Side-chain changes in a minibinder against a Pisolithus PARP catalytic domain-containing protein

The binder covers a surface of helices, strands and loops on a PARP catalytic domain-containing protein from Pisolithus, where hydrophobic side chains lie among acidic and basic ones. All structures and effects on binding are computed, and none has been tested experimentally.

Target sequence: MAPVLLYHATPSKFVDDIKAGIKLDRAKPRTDFRRESQAFYLTDNEHIAKTVMTEEVRGFENHPTSVMTFSLELEGLKVKKFSNVLTGEALNEWREHVAYCRLYQKKGVPLPHPPPTVTGNYDVIIGWMSTRKGGQHEPVDSHVWQYAILTEHALSKLKFVKVE

Starting binder, 69 residues: MSSEALDKMSEEVKEKLREQIREKSKGYIGSSYLVEPENEDANLNFQDFLDEVSDKYGLDFFEVKELER

Structure prediction before any mutation:
């Protein structure tokens, strides 16, 4: 089984730190596939990385950006891959996962029960990047397909290739 | 950028949103891998703002970004 080429857009100032070591133990709450700690997000679509993700990463201060290429060996990883439909009931598992991860927790209010995909102890989760539409989360209109690297085990399978 | 949601908005509403964006986006770092602790509150506050804007006007992040330009 061949490794998958994955692309990560980032402010150029972070490239050397990422090459030196990706850190998952930082707090970064409320992302699409991980609620309480940092995941490392990549796409398998180079064009999307160079356009949509680059534009998102430039932020409102127009940071200079780079696209880093990685190779990921999936063999031996526990992977959750969500449905690739863009709408309909087949997407509800993804919607529930994203809704849980992005839910704002008010002080003193307990979180709902996490869906099984959150507690499944996956190394990698694969699915759509979200946006909020009509009070719920749906795939972003540009249809960004992303890989979330969740564990040190998965990081050990992720190899830097190049930066552009 | 072409956006039906933005086209339906009055210039008065757009200008009020631009001011809110300028204030709320200070210190925001998009999908950046490295969010420093001092930026965490800015990122969370801006996430909440984007949720409110999306719920009220139907704008996504890229439409909010286009509005500020």
């Amino acid at each position: 089984m061949a490794p998958v080429l994955l692309y990560h857009a980032t402010p150029s100032k972070f490239v050397d730190d990422i090459k030196a070591g990706i850190k998952l133990d930082r707090a970064k709450p409320r992302t699409d596939f991980r609620r309480e700690s940092q995941a490392f997000y990549l796409t398998d679509n180079e064009h999307i990385a160079k356009t949509v993700m680059t534009e998102e990463v430039r932020g409102f201060e127009n940071h200079p950006t780079s696209v880093m290429t990685f190779s990921l060996e999936l063999e031996g990883l526990k992977v959750k891959k969500f449905s690739n439909v863009l709408t309909g009931e087949a997407l509800n598992e993804w919607r529930e996962h994203v809704a849980y991860c992005r839910l704002y927790q008010k002080k003193g209010v307990p979180l709902p029960h996490p869906p099984p995909t959150v507690t499944g102890n996956y190394d990698v989760i694969i699915g759509w990047m979200s946006t909020r539409k009509g009070g719920q989360h749906e795939p972003v209109d540009s249809h960004v397909w992303q890989y979330a690297i969740l564990t040190e085990h998965a990081l050990s399978k992720l190899k830097f290739v190049k930066v552009e | 950028m072409s956006s039906e949601a933005l086209d339906k908005m009055s210039e008065e509403v757009k200008e009020k949103l631009r001011e809110q964006i300028r204030e709320k986006s200070k210190g925001y770092i998009g999908s950046s891998y490295l969010v420093e602790p001092e930026n965490e509150d800015a990122n969370l506050n801006f996430q909440d703002f984007l949720d409110e804007v999306s719920d009220k006007y139907g704008l996504d992040f890229f439409e909010v970004k286009e509005l500020e330009r």

In the starting model, a binder loop carrying Y33 and L34 lies near target F14, I18 and F40. Binder helix 3 faces target R30 and R132, while helix 4 runs along target E55, E56 and F60. Each trial makes one change to the current lead, initially this design.

What F61L produces in the first trial is weaker predicted binding. In helix 4, the phenylalanine packs against target E56 and F60, whereas leucine only grazes target E56 and T131. The smaller side chain probably cannot replace the contact between aromatic rings.

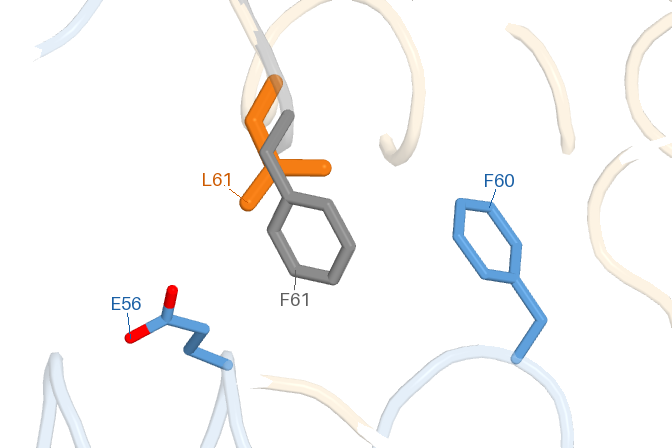
F61L beside target E56 and F60, with the old side chain gray, the new one orange and target residues blue. These views use one predicted model apiece and draw its polar contacts as dashes; some don't hold up in repeat predictions, and the text doesn't count them.

Bearing the S54W substitution in helix 3, the binder is predicted to bind with about the same strength. Serine packs on target R132 and hydrogen-bonds to its backbone. Tryptophan gives up that bond but lies against target R132 and K133, which may compensate. Binder S32 also loses its backbone hydrogen bond to target K28.

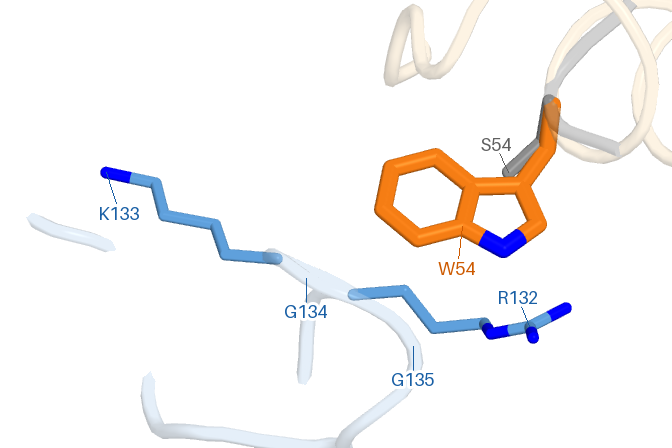
S54W with target R132, K133, G134 and G135, the old binder superimposed on the new pose.

Once V35Q is made, the binder is expected to grip about as tightly as the current lead. This loop valine scarcely reaches target K28, while glutamine packs on target F14 and D17 and hydrogen-bonds to target R26. The contacts do not explain why no gain follows.

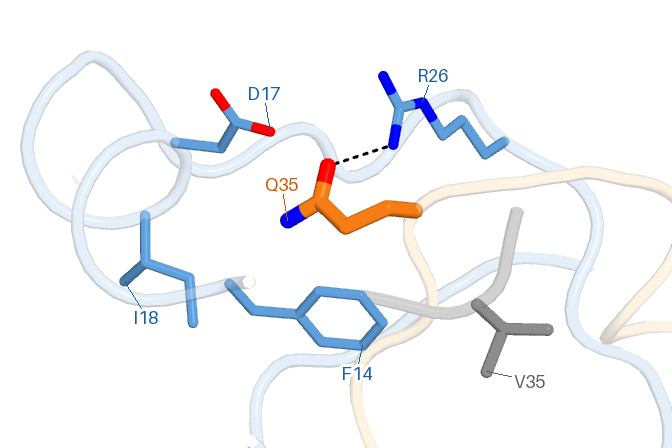
V35Q with target F14, D17, I18 and R26, the old binder superimposed on the new pose.

K65I, in helix 4, leaves predicted binding essentially unaltered. Lysine forms a salt bridge with target E55, hydrogen-bonds to the backbone of target E55 and G59, and touches target F60. Isoleucine merely packs on target E56. Shifts elsewhere, including a new salt bridge from binder D51 to target R102, may offset the loss.

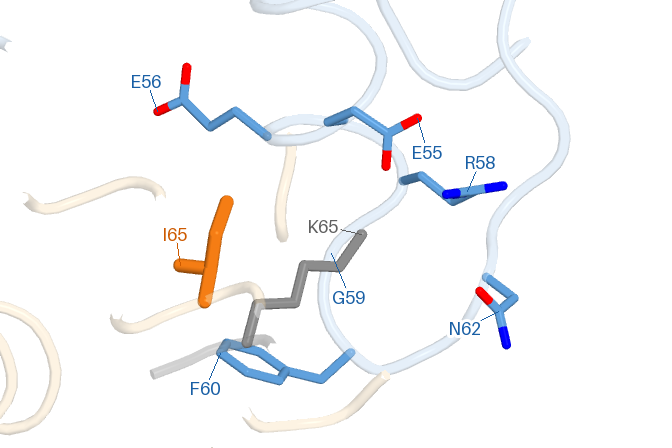
K65I near target E55, E56, G59 and F60.

With L34E, the binder is predicted to bind far less strongly. The loop leucine rests on target F14 and D17, and the glutamate variant cannot be placed reliably on the target. A negative charge beside an aromatic ring and an aspartate is a plausible cause.

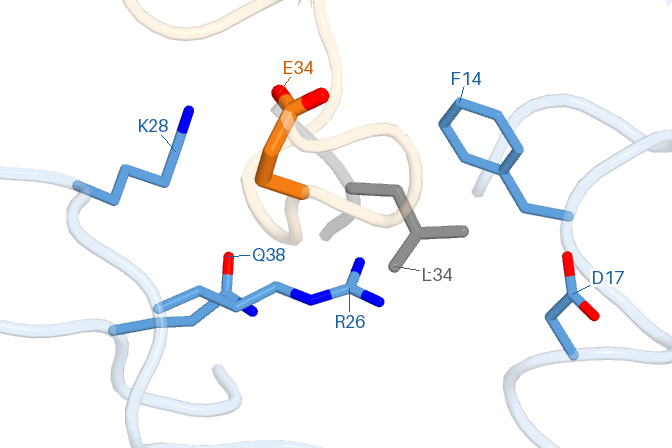
L34E near target F14, D17, R26 and K28.

Once S54Q is made, the modeled grip is looser than that of the current lead. No dependable pose emerges, so the fate of the serine's hydrogen bond to target R132 is unknown. Size alone is an unlikely explanation, since the larger tryptophan is tolerated.

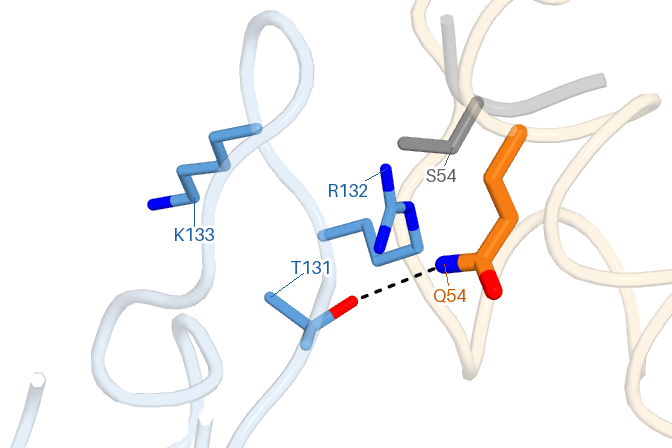
S54Q near target T131, R132 and K133.

What Y33R produces is much weaker predicted binding. The loop tyrosine nestles among target I18, I22, Q38 and F40 and hydrogen-bonds to the backbone of target K23. With arginine, the binder's position is uncertain. This largely hydrophobic patch probably suits a ring far better than a flexible, charged chain.

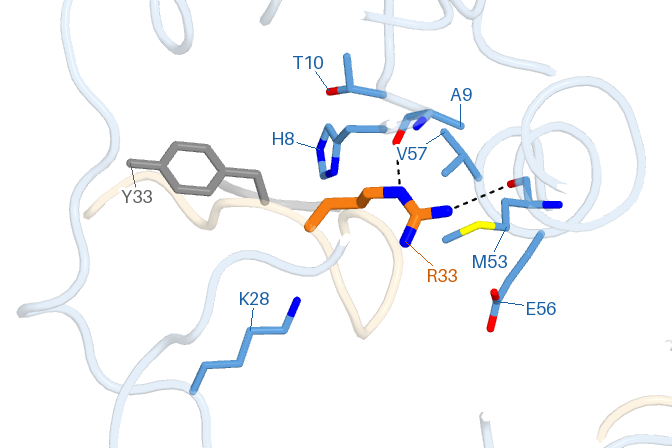
Y33R with target H8, A9, T10, K28 and E56.

Bearing S54D, the binder is predicted to bind far more strongly, and this design becomes the current lead. In place of the serine's hydrogen bond to the target R132 backbone, aspartate forms a salt bridge with that arginine, packs along target R132 to G134, and hydrogen-bonds to the backbone of target G134 and G135. A short, negative side chain seems to match this basic stretch as neutral tryptophan and glutamine do not. Binder Q47, D51 and G58 also gain hydrogen bonds, to target R102, R132 and K133 respectively, and binder D60 no longer sits close to the like charge of target D141.

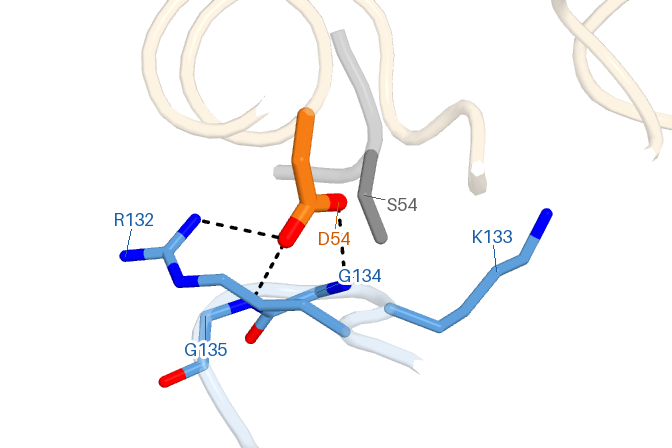
S54D with target R132, K133, G134 and G135.

Once E63M is made, the expected grip loosens. In the current lead, this helix 4 glutamate forms a salt bridge with target K133. Methionine makes no lasting contact, and the backbone hydrogen bond from binder G58 to the same lysine disappears. The negative charge probably helps hold that lysine in place.

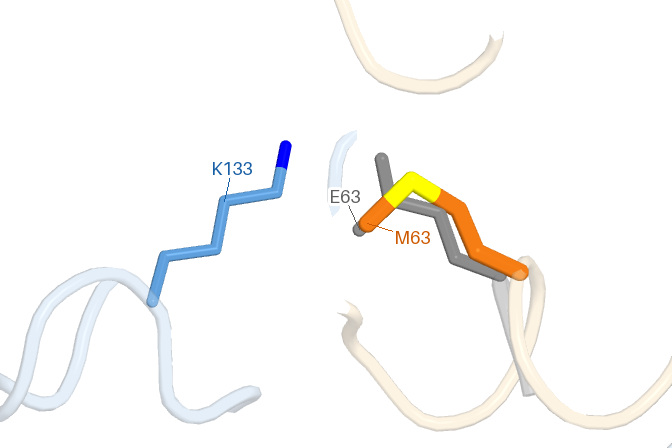
E63M beside target K133.

The outcome of D60E is much weaker predicted binding. The loop aspartate hydrogen-bonds to target T131 and packs on target T131 and K133. Glutamate, one carbon longer, loses the bond and approaches target D141, where repulsion is likely. The hydrogen bonds from binder Q47 and G58 also go, suggesting a wider disturbance.

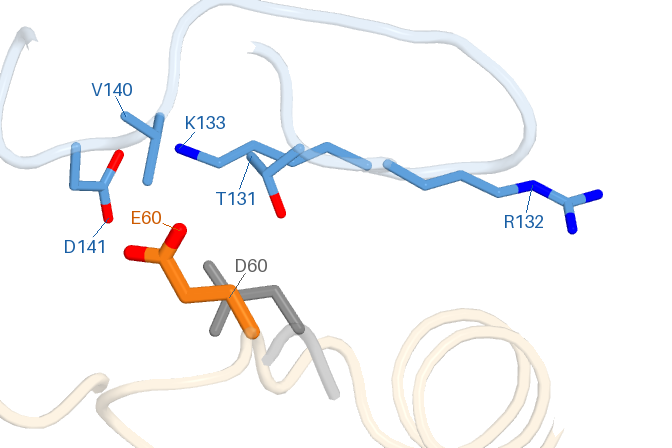
D60E near target T131, K133, V140 and D141.

Carrying V35T, the binder has roughly unchanged predicted strength. In the current lead, valine packs on target F14 and D17 and hydrogen-bonds through its backbone to target R26. The similarly shaped threonine does the same. As with glutamine, added polarity here appears to matter little.

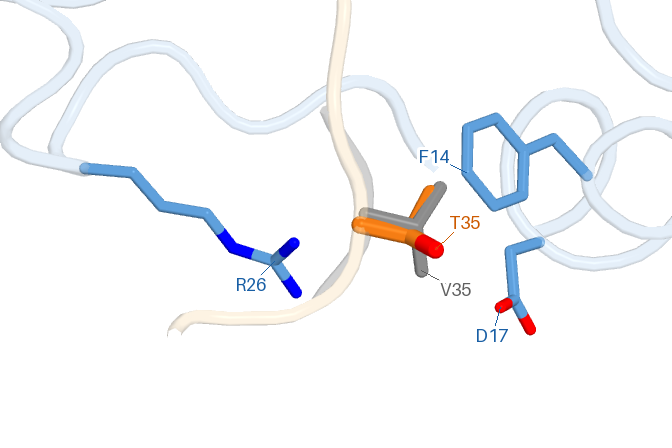
V35T with target F14, D17 and R26.

Once F62W is made, the binder is expected to grip more tightly, and the change is carried forward with S54D as the current lead. In helix 4, phenylalanine packs on target V52 and V140. Tryptophan keeps the former and trades the latter for target E55 and E56. Its broader ring plausibly covers more of this target helix, including the nonpolar stems of the glutamates.

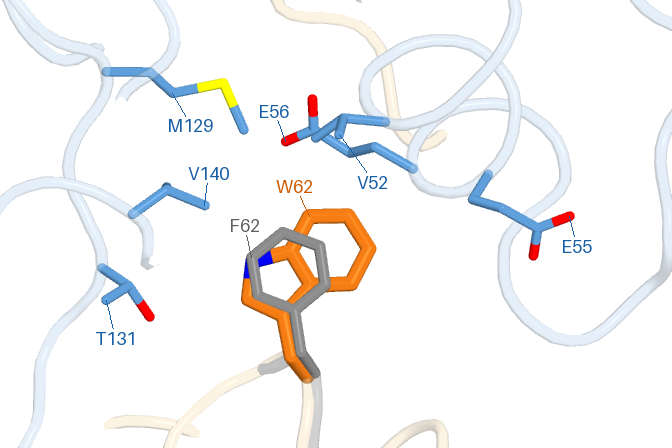
F62W with target V52, E55, E56 and V140.

What G30A produces is weaker predicted binding. The loop glycine only brushes target E56 and V57. Alanine packs on target E56, but binder S32 loses contact with target T31 and binder L34 now touches target K28. The added methyl may displace the loop or restrict a backbone shape that glycine allows.

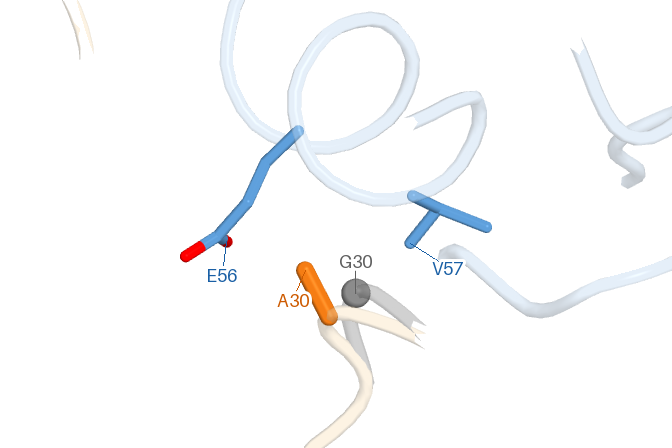
G30A beside target E56 and V57.

Bearing I29E, the binder is predicted to bind less strongly. The loop isoleucine packs on target P11, F14 and H63, and glutamate exchanges this for a salt bridge with target K13. Binder S32 leaves target T31 and Y41, and binder L34 loses its backbone hydrogen bond to target Q38. The new charge pair apparently cannot repay the lost packing and the loop rearrangement.

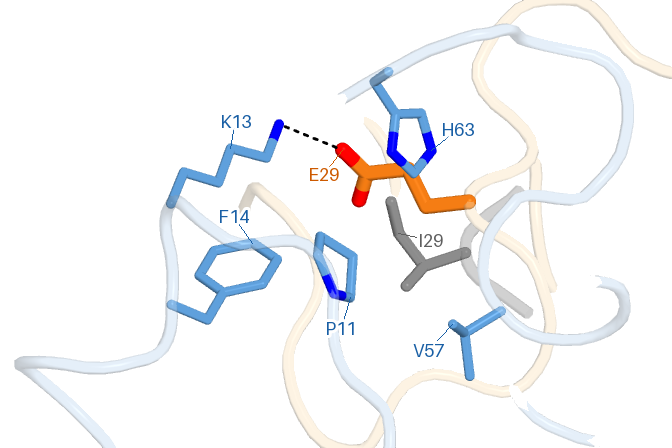
I29E with target P11, K13, F14 and H63.

Once L34I is made, the modeled grip is about as tight as that of the current lead, where leucine contributes a backbone hydrogen bond to target Q38. Isoleucine keeps it and adds packing on target A27 and P29, while binder E36 reaches target K13 and F14. These additions bring no evident gain, but a hydrophobic replacement is tolerated where glutamate, in the starting design, is not.

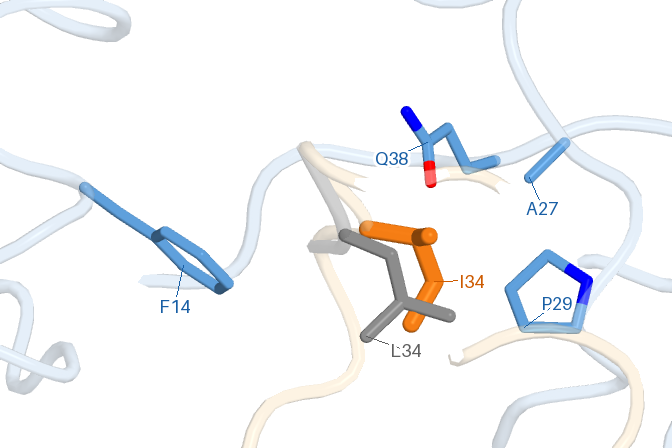
L34I with target F14, A27, P29 and Q38.

E40L, in helix 3, yields much the same predicted binding. Glutamate and leucine both pack on target A27 and K28, suggesting that the charge contributes little. Binder V35 loses its backbone hydrogen bond to target R26 without apparent cost.

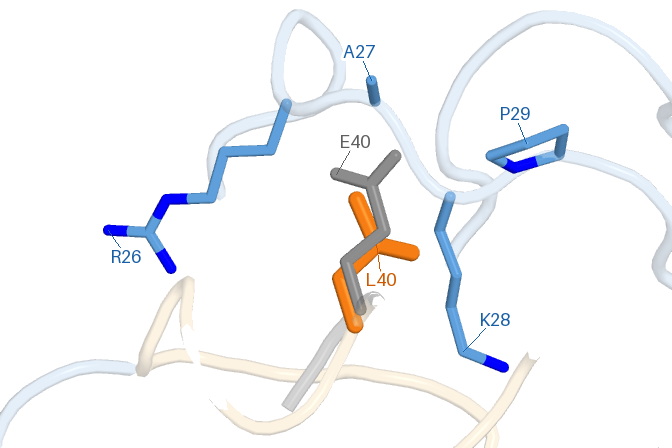
E40L with target R26, A27, K28 and P29.

The best design overall combines S54D and F62W. It has a confidently modeled interface and is predicted to bind far more strongly than the starting design.

Final binder: MSSEALDKMSEEVKEKLREQIREKSKGYIGSSYLVEPENEDANLNFQDFLDEVDDKYGLDFWEVKELER

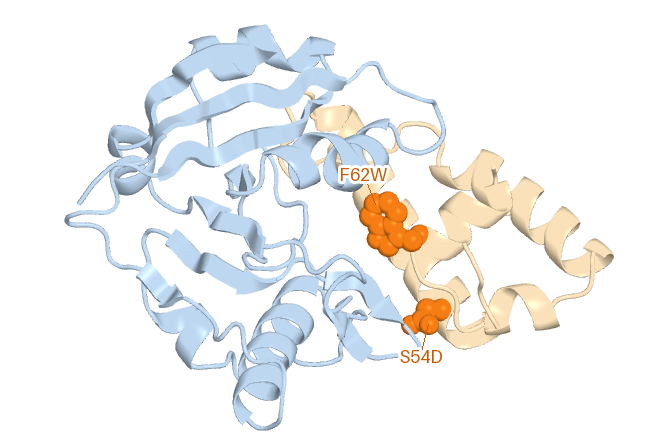
The final complex, with the target pale blue, the binder pale orange and side chains that differ from the start as orange spheres.

The predictions favor acidic binder residues along the target stretch from T131 to G135: aspartate at 54 for R132 and the glycine backbones, aspartate at 60 for T131, and glutamate at 63 for K133. They also favor aromatic rings in helix 4, with phenylalanine at 61 against target F60 and tryptophan at 62 across target V52, E55 and E56. In the binder loop, the models prefer isoleucine at 29, glycine at 30, tyrosine at 33 for the patch around target I18 and F40, and leucine or isoleucine at 34. Binder positions 35, 40 and 65 accept the replacements tried.

On these predictions, a design should avoid charge at binder positions 29, 33 and 34, alanine at 30, glutamine at 54, leucine at 61, loss of the acid at 63, and a longer acid at 60 that reaches toward target D141.